# Substitutions in a minibinder against 7,8-dihydroneopterin aldolase

The target was bacterial 7,8-dihydroneopterin aldolase.

Target sequence: MLATIHLKQLRFHGRHGVLPEEAVLGQPWIIDLDLVVDIAHAAATDDLAHTVNYAEVYSLCRDIVTGERFDLIEALANRILSAVLSAHPRVLSATITVHKPHVPIPGDHAGIALTTTLARS

Starting binder sequence: GMTPMEYAEFMVAYMKNSGAFGEKVRDYYESLDGFAKSDISKALSKKEMQEIKDVLKLLKSQL

In silico complex, binder last:
Amino acid sequence: MLATIHLKQLRFHGRHGVLPEEAVLGQPWIIDLDLVVDIAHAAATDDLAHTVNYAEVYSLCRDIVTGERFDLIEALANRILSAVLSAHPRVLSATITVHKPHVPIPGDHAGIALTTTLARS
Amino acid sequence: GMTPMEYAEFMVAYMKNSGAFGEKVRDYYESLDGFAKSDISKALSKKEMQEIKDVLKLLKSQL
Repeated sequence: MLATIHLKQLRFHGRHGVLPEEAVLGQPWIIDLDLVVDIAHAAATDDLAHTVNYAEVYSLCRDIVTGERFDLIEALANRILSAVLSAHPRVLSATITVHKPHVPIPGDHAGIALTTTLARS
Repeated sequence: GMTPMEYAEFMVAYMKNSGAFGEKVRDYYESLDGFAKSDISKALSKKEMQEIKDVLKLLKSQL
């Protein structure tokens, strides 16, 4: 029984970006994470020990976004996905969307985002 | 290159071209204000912290 756990619109202040000014000021980052998990055992037993603790995934994501620094949105995305798969063996595949809502582009927009997937081999 | 204040002024100017200017400025202000009050910001130099405080003044004036 496969399911997707959705961590929706996680908001953090992060100092990512190529500009020196971004490394000083930082900005809001919004993270969506979708985790494909086999829930058959947890569903059959009603036991927390057999599921993915989404509070731990939240904290891992927060600690990376707020405490580390990357020039590229691609590097941030890969770091979070790699950490989630490493810490949570039950996650078969993870998809992240990293949103950068405040970009220096004139116009009426909600910023930019990158979506990527890392699967367990 | 730009100072942090010049960058923030540039970002505010971009936000003014949006139908959601107030929301964008508030979102940026609240995020930066929370960071300035956090333990993580303690790693910043006095100059960097002053730059953040000056940018917070700018952003607040737009609200």

All structures and binding outcomes described here came from computational prediction, not from measurement.

Design 1. P4->A/S31->G was predicted to destabilize the complex greatly relative to the start, which remained the working design. Binder P4 had rested against target V24 and L25, while binder S31 had hydrogen-bonded to target H13 and touched P28. The variant could not be placed reliably on the target. Glycine lacks serine's hydroxyl and tends to loosen helices, but either substitution could have been responsible.

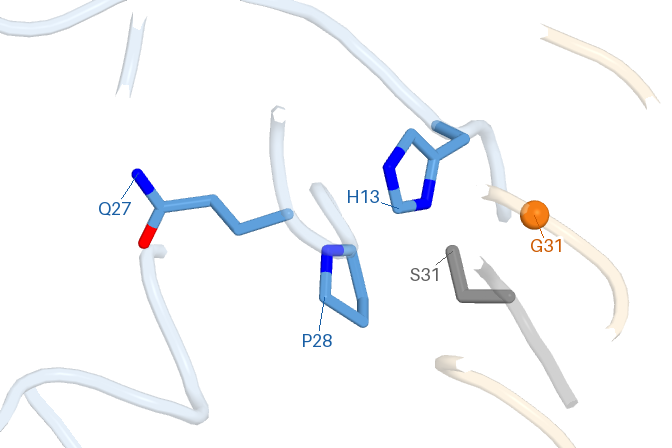
S31->G near target H13, Q27 and P28, with the old side chain gray, the new one orange and target residues blue. The close-ups each come from a single predicted structure, whose polar contacts are dashed; a bond that most other predictions lack is treated as absent in the text.

Design 2. With G1->N/E48->I, the binder was predicted to bind much worse. Its G1 had only grazed target E21, whereas its E48, in helix 4, had lain against target V24. Isoleucine might seem a natural partner for valine, but no dependable binding arrangement emerged, and the old contacts did not explain why.

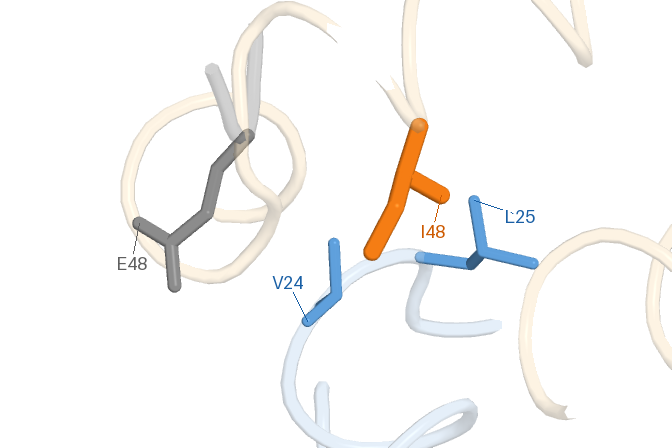
E48->I beside target V24 and L25, with the variant overlaid on the earlier design's pose.

Design 3. Y7->E/A20->L was predicted to destabilize the complex severely. Binder Y7 had packed against target L19 and E21. Glutamate lost the L19 contact and put a negative charge near E21, probably causing repulsion, and binder M2 also lost contact with that target residue. The binder's new L20 only brushed target D108 and H109.

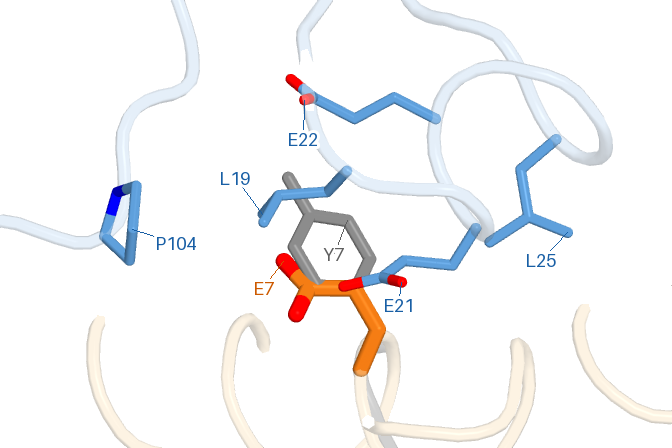
Y7->E with target L19, E21, E22, L25 and P104.

Design 4. The pair M11->H/G19->I was predicted to bind far worse. Binder M11 had fitted against target H102, V103 and P104, and the backbone of binder G19 had hydrogen-bonded to target D108. The variant's placement was uncertain. A polar ring may have suited the methionine's site poorly, or a branched side chain may have strained the glycine's loop.

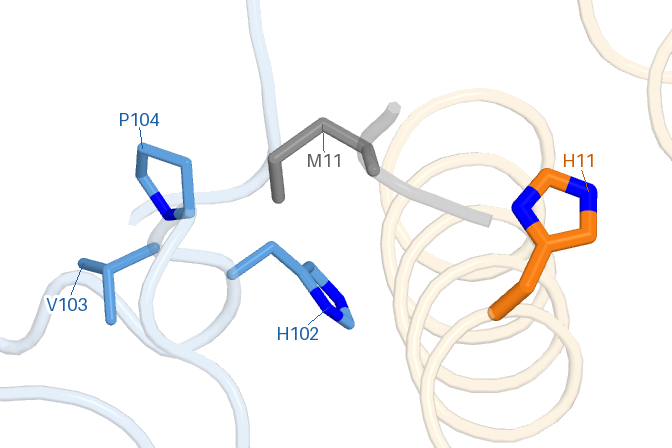
M11->H near target H102, V103 and P104, overlaid on the earlier design's pose.

Design 5. On its own, G19->K was predicted to destabilize the complex greatly. Where the binder's glycine had offered a backbone hydrogen bond to target D108, there was now no trustworthy model of the interface. Glycine adopts backbone angles that other residues resist, so the loop after helix 1 may have relied on that freedom.

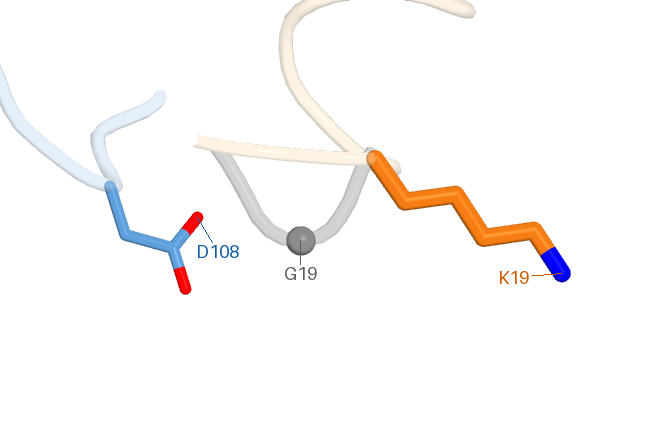
G19->K beside target D108, overlaid on the earlier design's pose.

Design 6. N17->Q/I40->N was predicted to stabilize the complex and became the working design. Binder N17 had scarcely reached target G107 and D108. Glutamine, one methylene longer, lay against target P106 and G107 and hydrogen-bonded to the G107 backbone. Binder N40 kept only a trace of isoleucine's contact with target T66. The added reach at position 17 seemed the likelier cause, although neither substitution was tried alone.

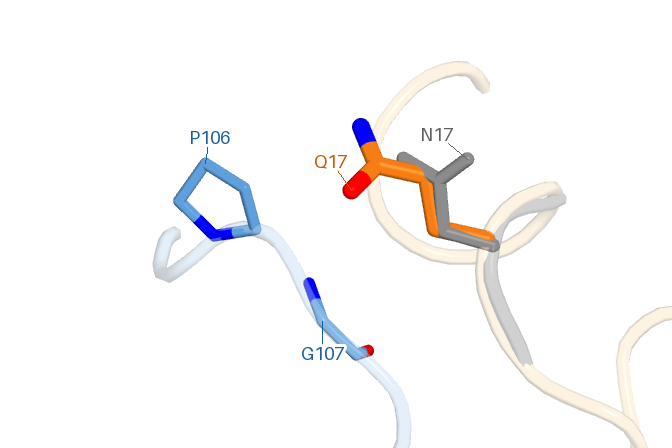
N17->Q with target P106 and G107.

Design 7. Y7->L/G19->K was predicted to bind worse than the new working design, in which binder Y7 spanned target L19, E21, L25 and P104. Leucine met only the target's acidic E21 and E22, probably poor partners for a hydrocarbon. Binder K19 merely skimmed target D108, without glycine's backbone hydrogen bond.

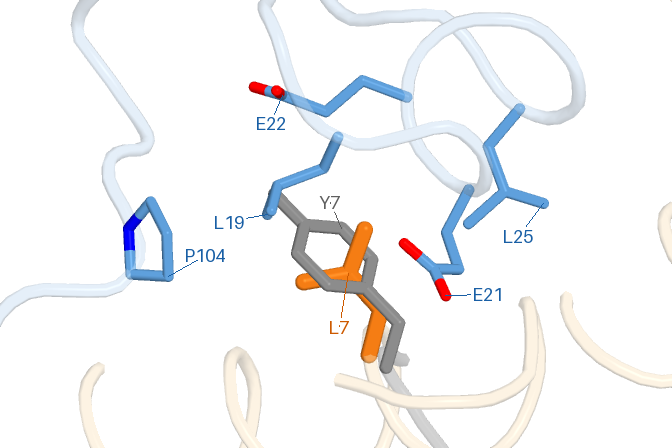
Y7->L with target L19, E21, E22, L25 and P104.

Design 8. The single substitution F10->M was predicted to stabilize the complex and was carried forward. In the working design, binder F10 had no consistent target contact, and methionine made only glancing contact with target P104. So small a difference hardly explained the gain, though a flexible side chain may have settled more easily beside the interface.

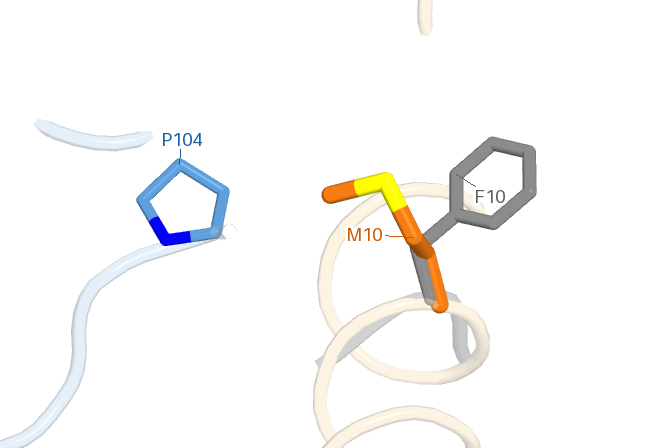
F10->M beside target P104.

Design 9. With Y7->F/M11->S, the binder was predicted to bind worse. Its F7 kept tyrosine's contacts with target L19 and E21 and added E22 and P104, and its N40 came to rest against target T66. Binder S11, however, lost methionine's packing against target H102, V103 and P104. Serine was probably too short and polar for this patch, although a cost from removing the tyrosine hydroxyl could not be excluded.

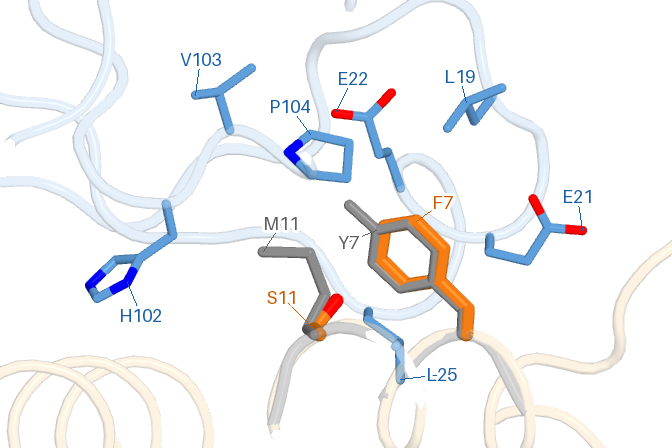
Y7->F/M11->S with target L19, E21, E22, L25, H102, V103 and P104.

Design 10. K24->H/L32->S was predicted to destabilize the complex sharply. In helix 2, binder K24 had lain along target H102 and hydrogen-bonded to the H109 backbone, while binder L32 had covered target H13 and L25. The new contacts could not be modelled with confidence. Histidine lacks lysine's reach and serine lacks leucine's nonpolar surface, so either could have weakened the fit.

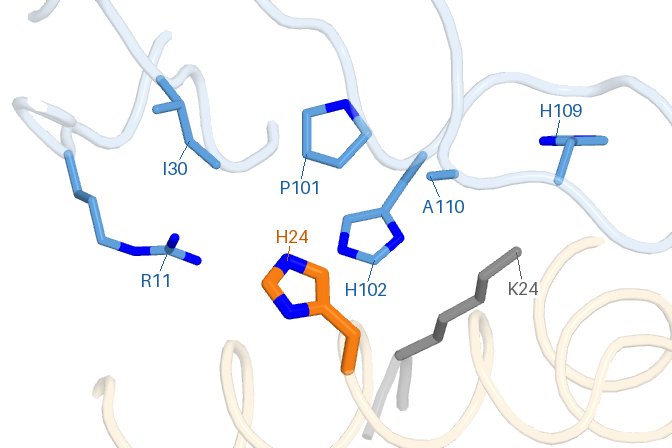
K24->H near target R11, I30, P101, H102, H109 and A110, overlaid on the earlier design's pose.

Design 11. F35->G/L44->Y was predicted to bind much worse. The ring of binder F35 had leaned on target H13 and R15, and binder L44 had just reached R15. No reliable bound arrangement was found. Aromatic rings pair well with histidine and arginine, so removing one was plausibly costly, but the bulkier loop residue may also have interfered.

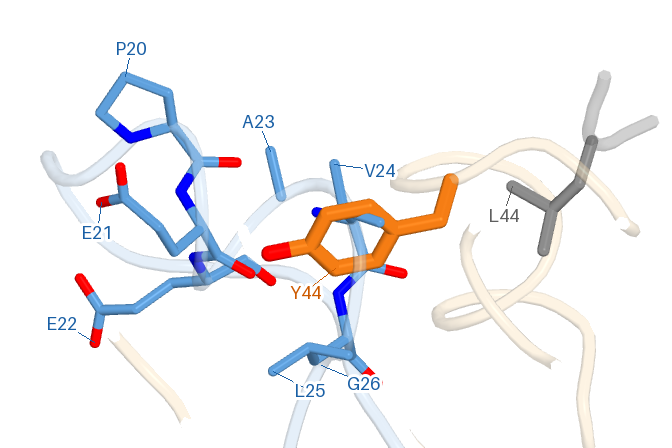
L44->Y with target residues P20 through G26, overlaid on the earlier design's pose.

Design 12. A8->M/I52->V was predicted to bind better and became the working design. Binder M8 lightly touched target L25, where alanine had made no steady contact, and binder V52 grazed target V24 and L25 as isoleucine had. The clearer change lay elsewhere: binder Y28 gained packing against target G26 and P28 and a hydrogen bond to the G26 backbone. Together, the substitutions may have adjusted how the binder's helices sat.

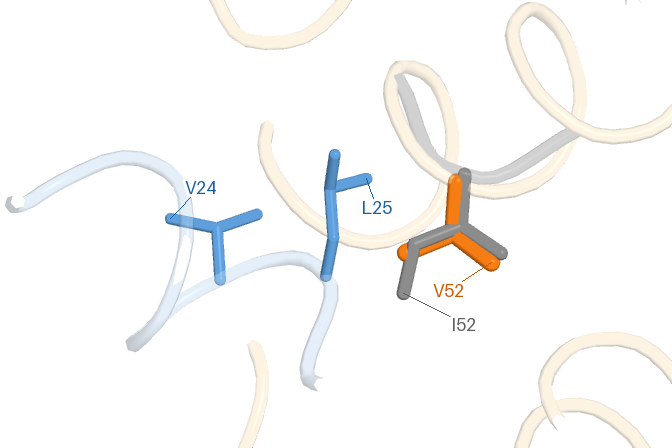
I52->V beside target V24 and L25.

Design 13. L32->F/V52->T was predicted to destabilize the complex greatly. Binder F32 still met target H13 and L25, but binder T52 lost valine's faint contacts. Although binder M8 packed more fully against target L25, binder P4 lost target V24, and binder Y28 lost both its packing and its hydrogen bond with target G26. The larger ring, the polar threonine or both may have shifted the interface.

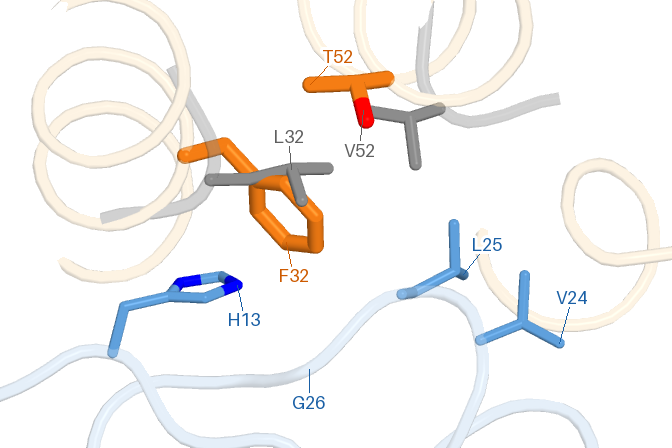
L32->F/V52->T with target H13, V24, L25 and G26.

Design 14. P4->N left predicted binding essentially unchanged and was not kept. Asparagine sat against target V24 and L25 just as proline had, suggesting that this spot in the binder's helix 1 did not require the proline ring.

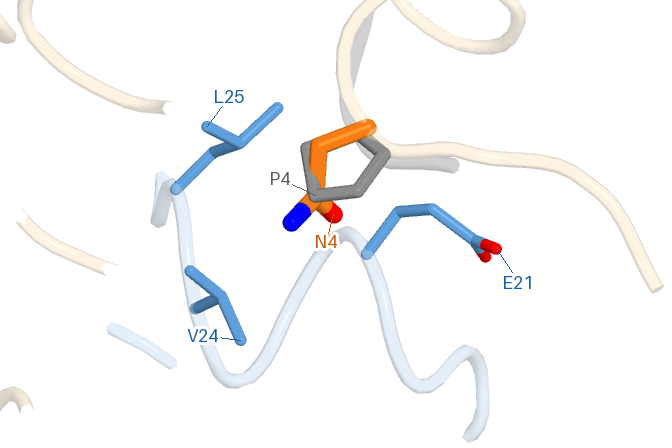
P4->N with target E21, V24 and L25.

Design 15. D27->E/N40->D was predicted to bind about as well as the working design, which stayed in place. Binder E27 preserved aspartate's salt bridge to target R11 and hydrogen bond to H102, and added contact with P28. Binder D40 touched target T66 as asparagine had. At position 27, either length of acid appeared able to serve the arginine.

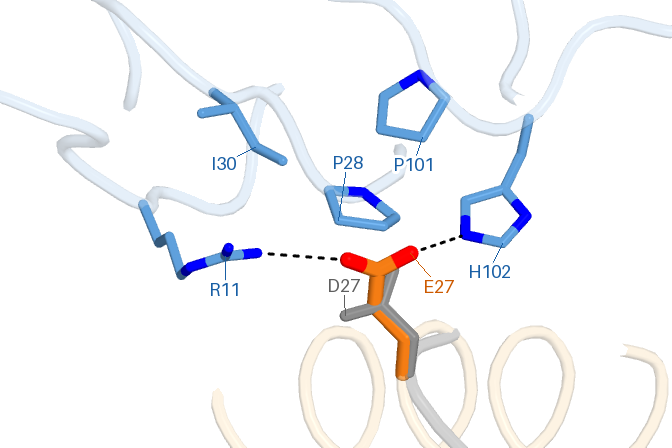
D27->E with target R11, P28, I30, P101 and H102.

Design 16. L32->W was predicted to bind far worse. Tryptophan retained leucine's contacts with target H13 and L25, and binder N40 gained a hydrogen bond to target T66. Yet, as in design 13, binder P4 parted from target V24 and binder Y28 from target G26. Here one substitution sufficed, suggesting that extra bulk at position 32 pushed neighboring contacts apart.

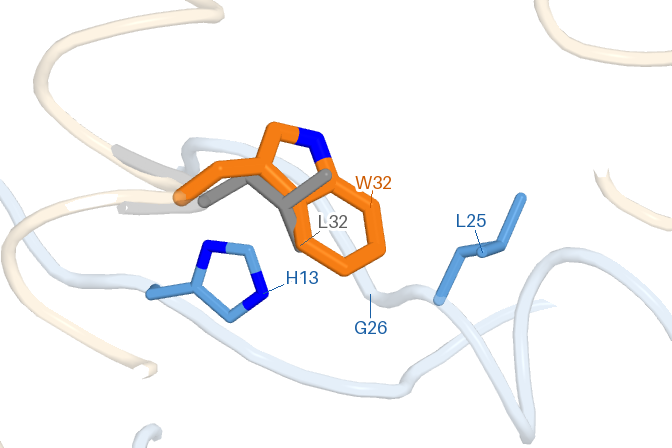
L32->W with target H13, L25 and G26.

Design 12 was the best overall. It carried A8->M/F10->M/N17->Q/I40->N/I52->V and was predicted to bind far better than the start, with a confidently modelled interface.

Final binder sequence: GMTPMEYMEMMVAYMKQSGAFGEKVRDYYESLDGFAKSDNSKALSKKEMQEVKDVLKLLKSQL

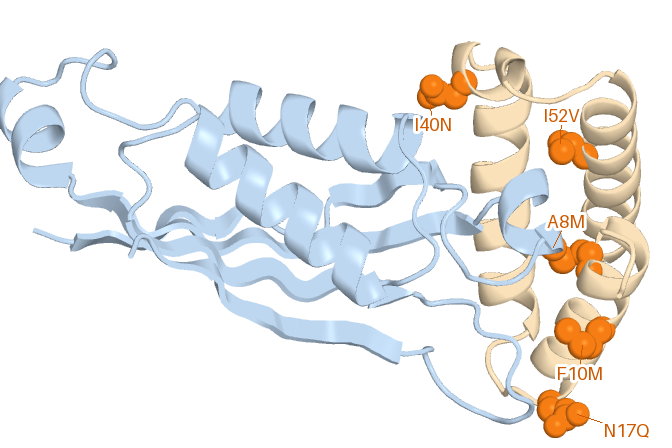
The whole final complex, with the target pale blue, the binder pale orange and side chains that differ from the start as orange spheres.

In and around the binder's helix 1, the predictions favored an aromatic residue at 7 against target L19 and E21, and a long nonpolar side chain at 11 against target H102 to P104, supported by binder Y14 and M15. They also favored methionine over phenylalanine at 10 and glycine at 19. Glutamine at 17, which reached the target G107 backbone, was favored together with binder N40, as was the binder pair M8 and V52.

In helix 2, the favored design offered a long lysine at 24 to the target H109 backbone, an acid at 27 to target R11, and tyrosine at 28 to target G26. It surrounded target H13 with a small hydrogen-bonding serine at 31, a medium-sized leucine at 32 and an aromatic ring at 35. The predictions argued most directly against tryptophan at binder position 32 and lysine at 19. Less certainly, because the substitutions came in pairs, they disfavored a negative charge beside target E21 and shrinking the binder's side chains at 11, 31, 32 or 35.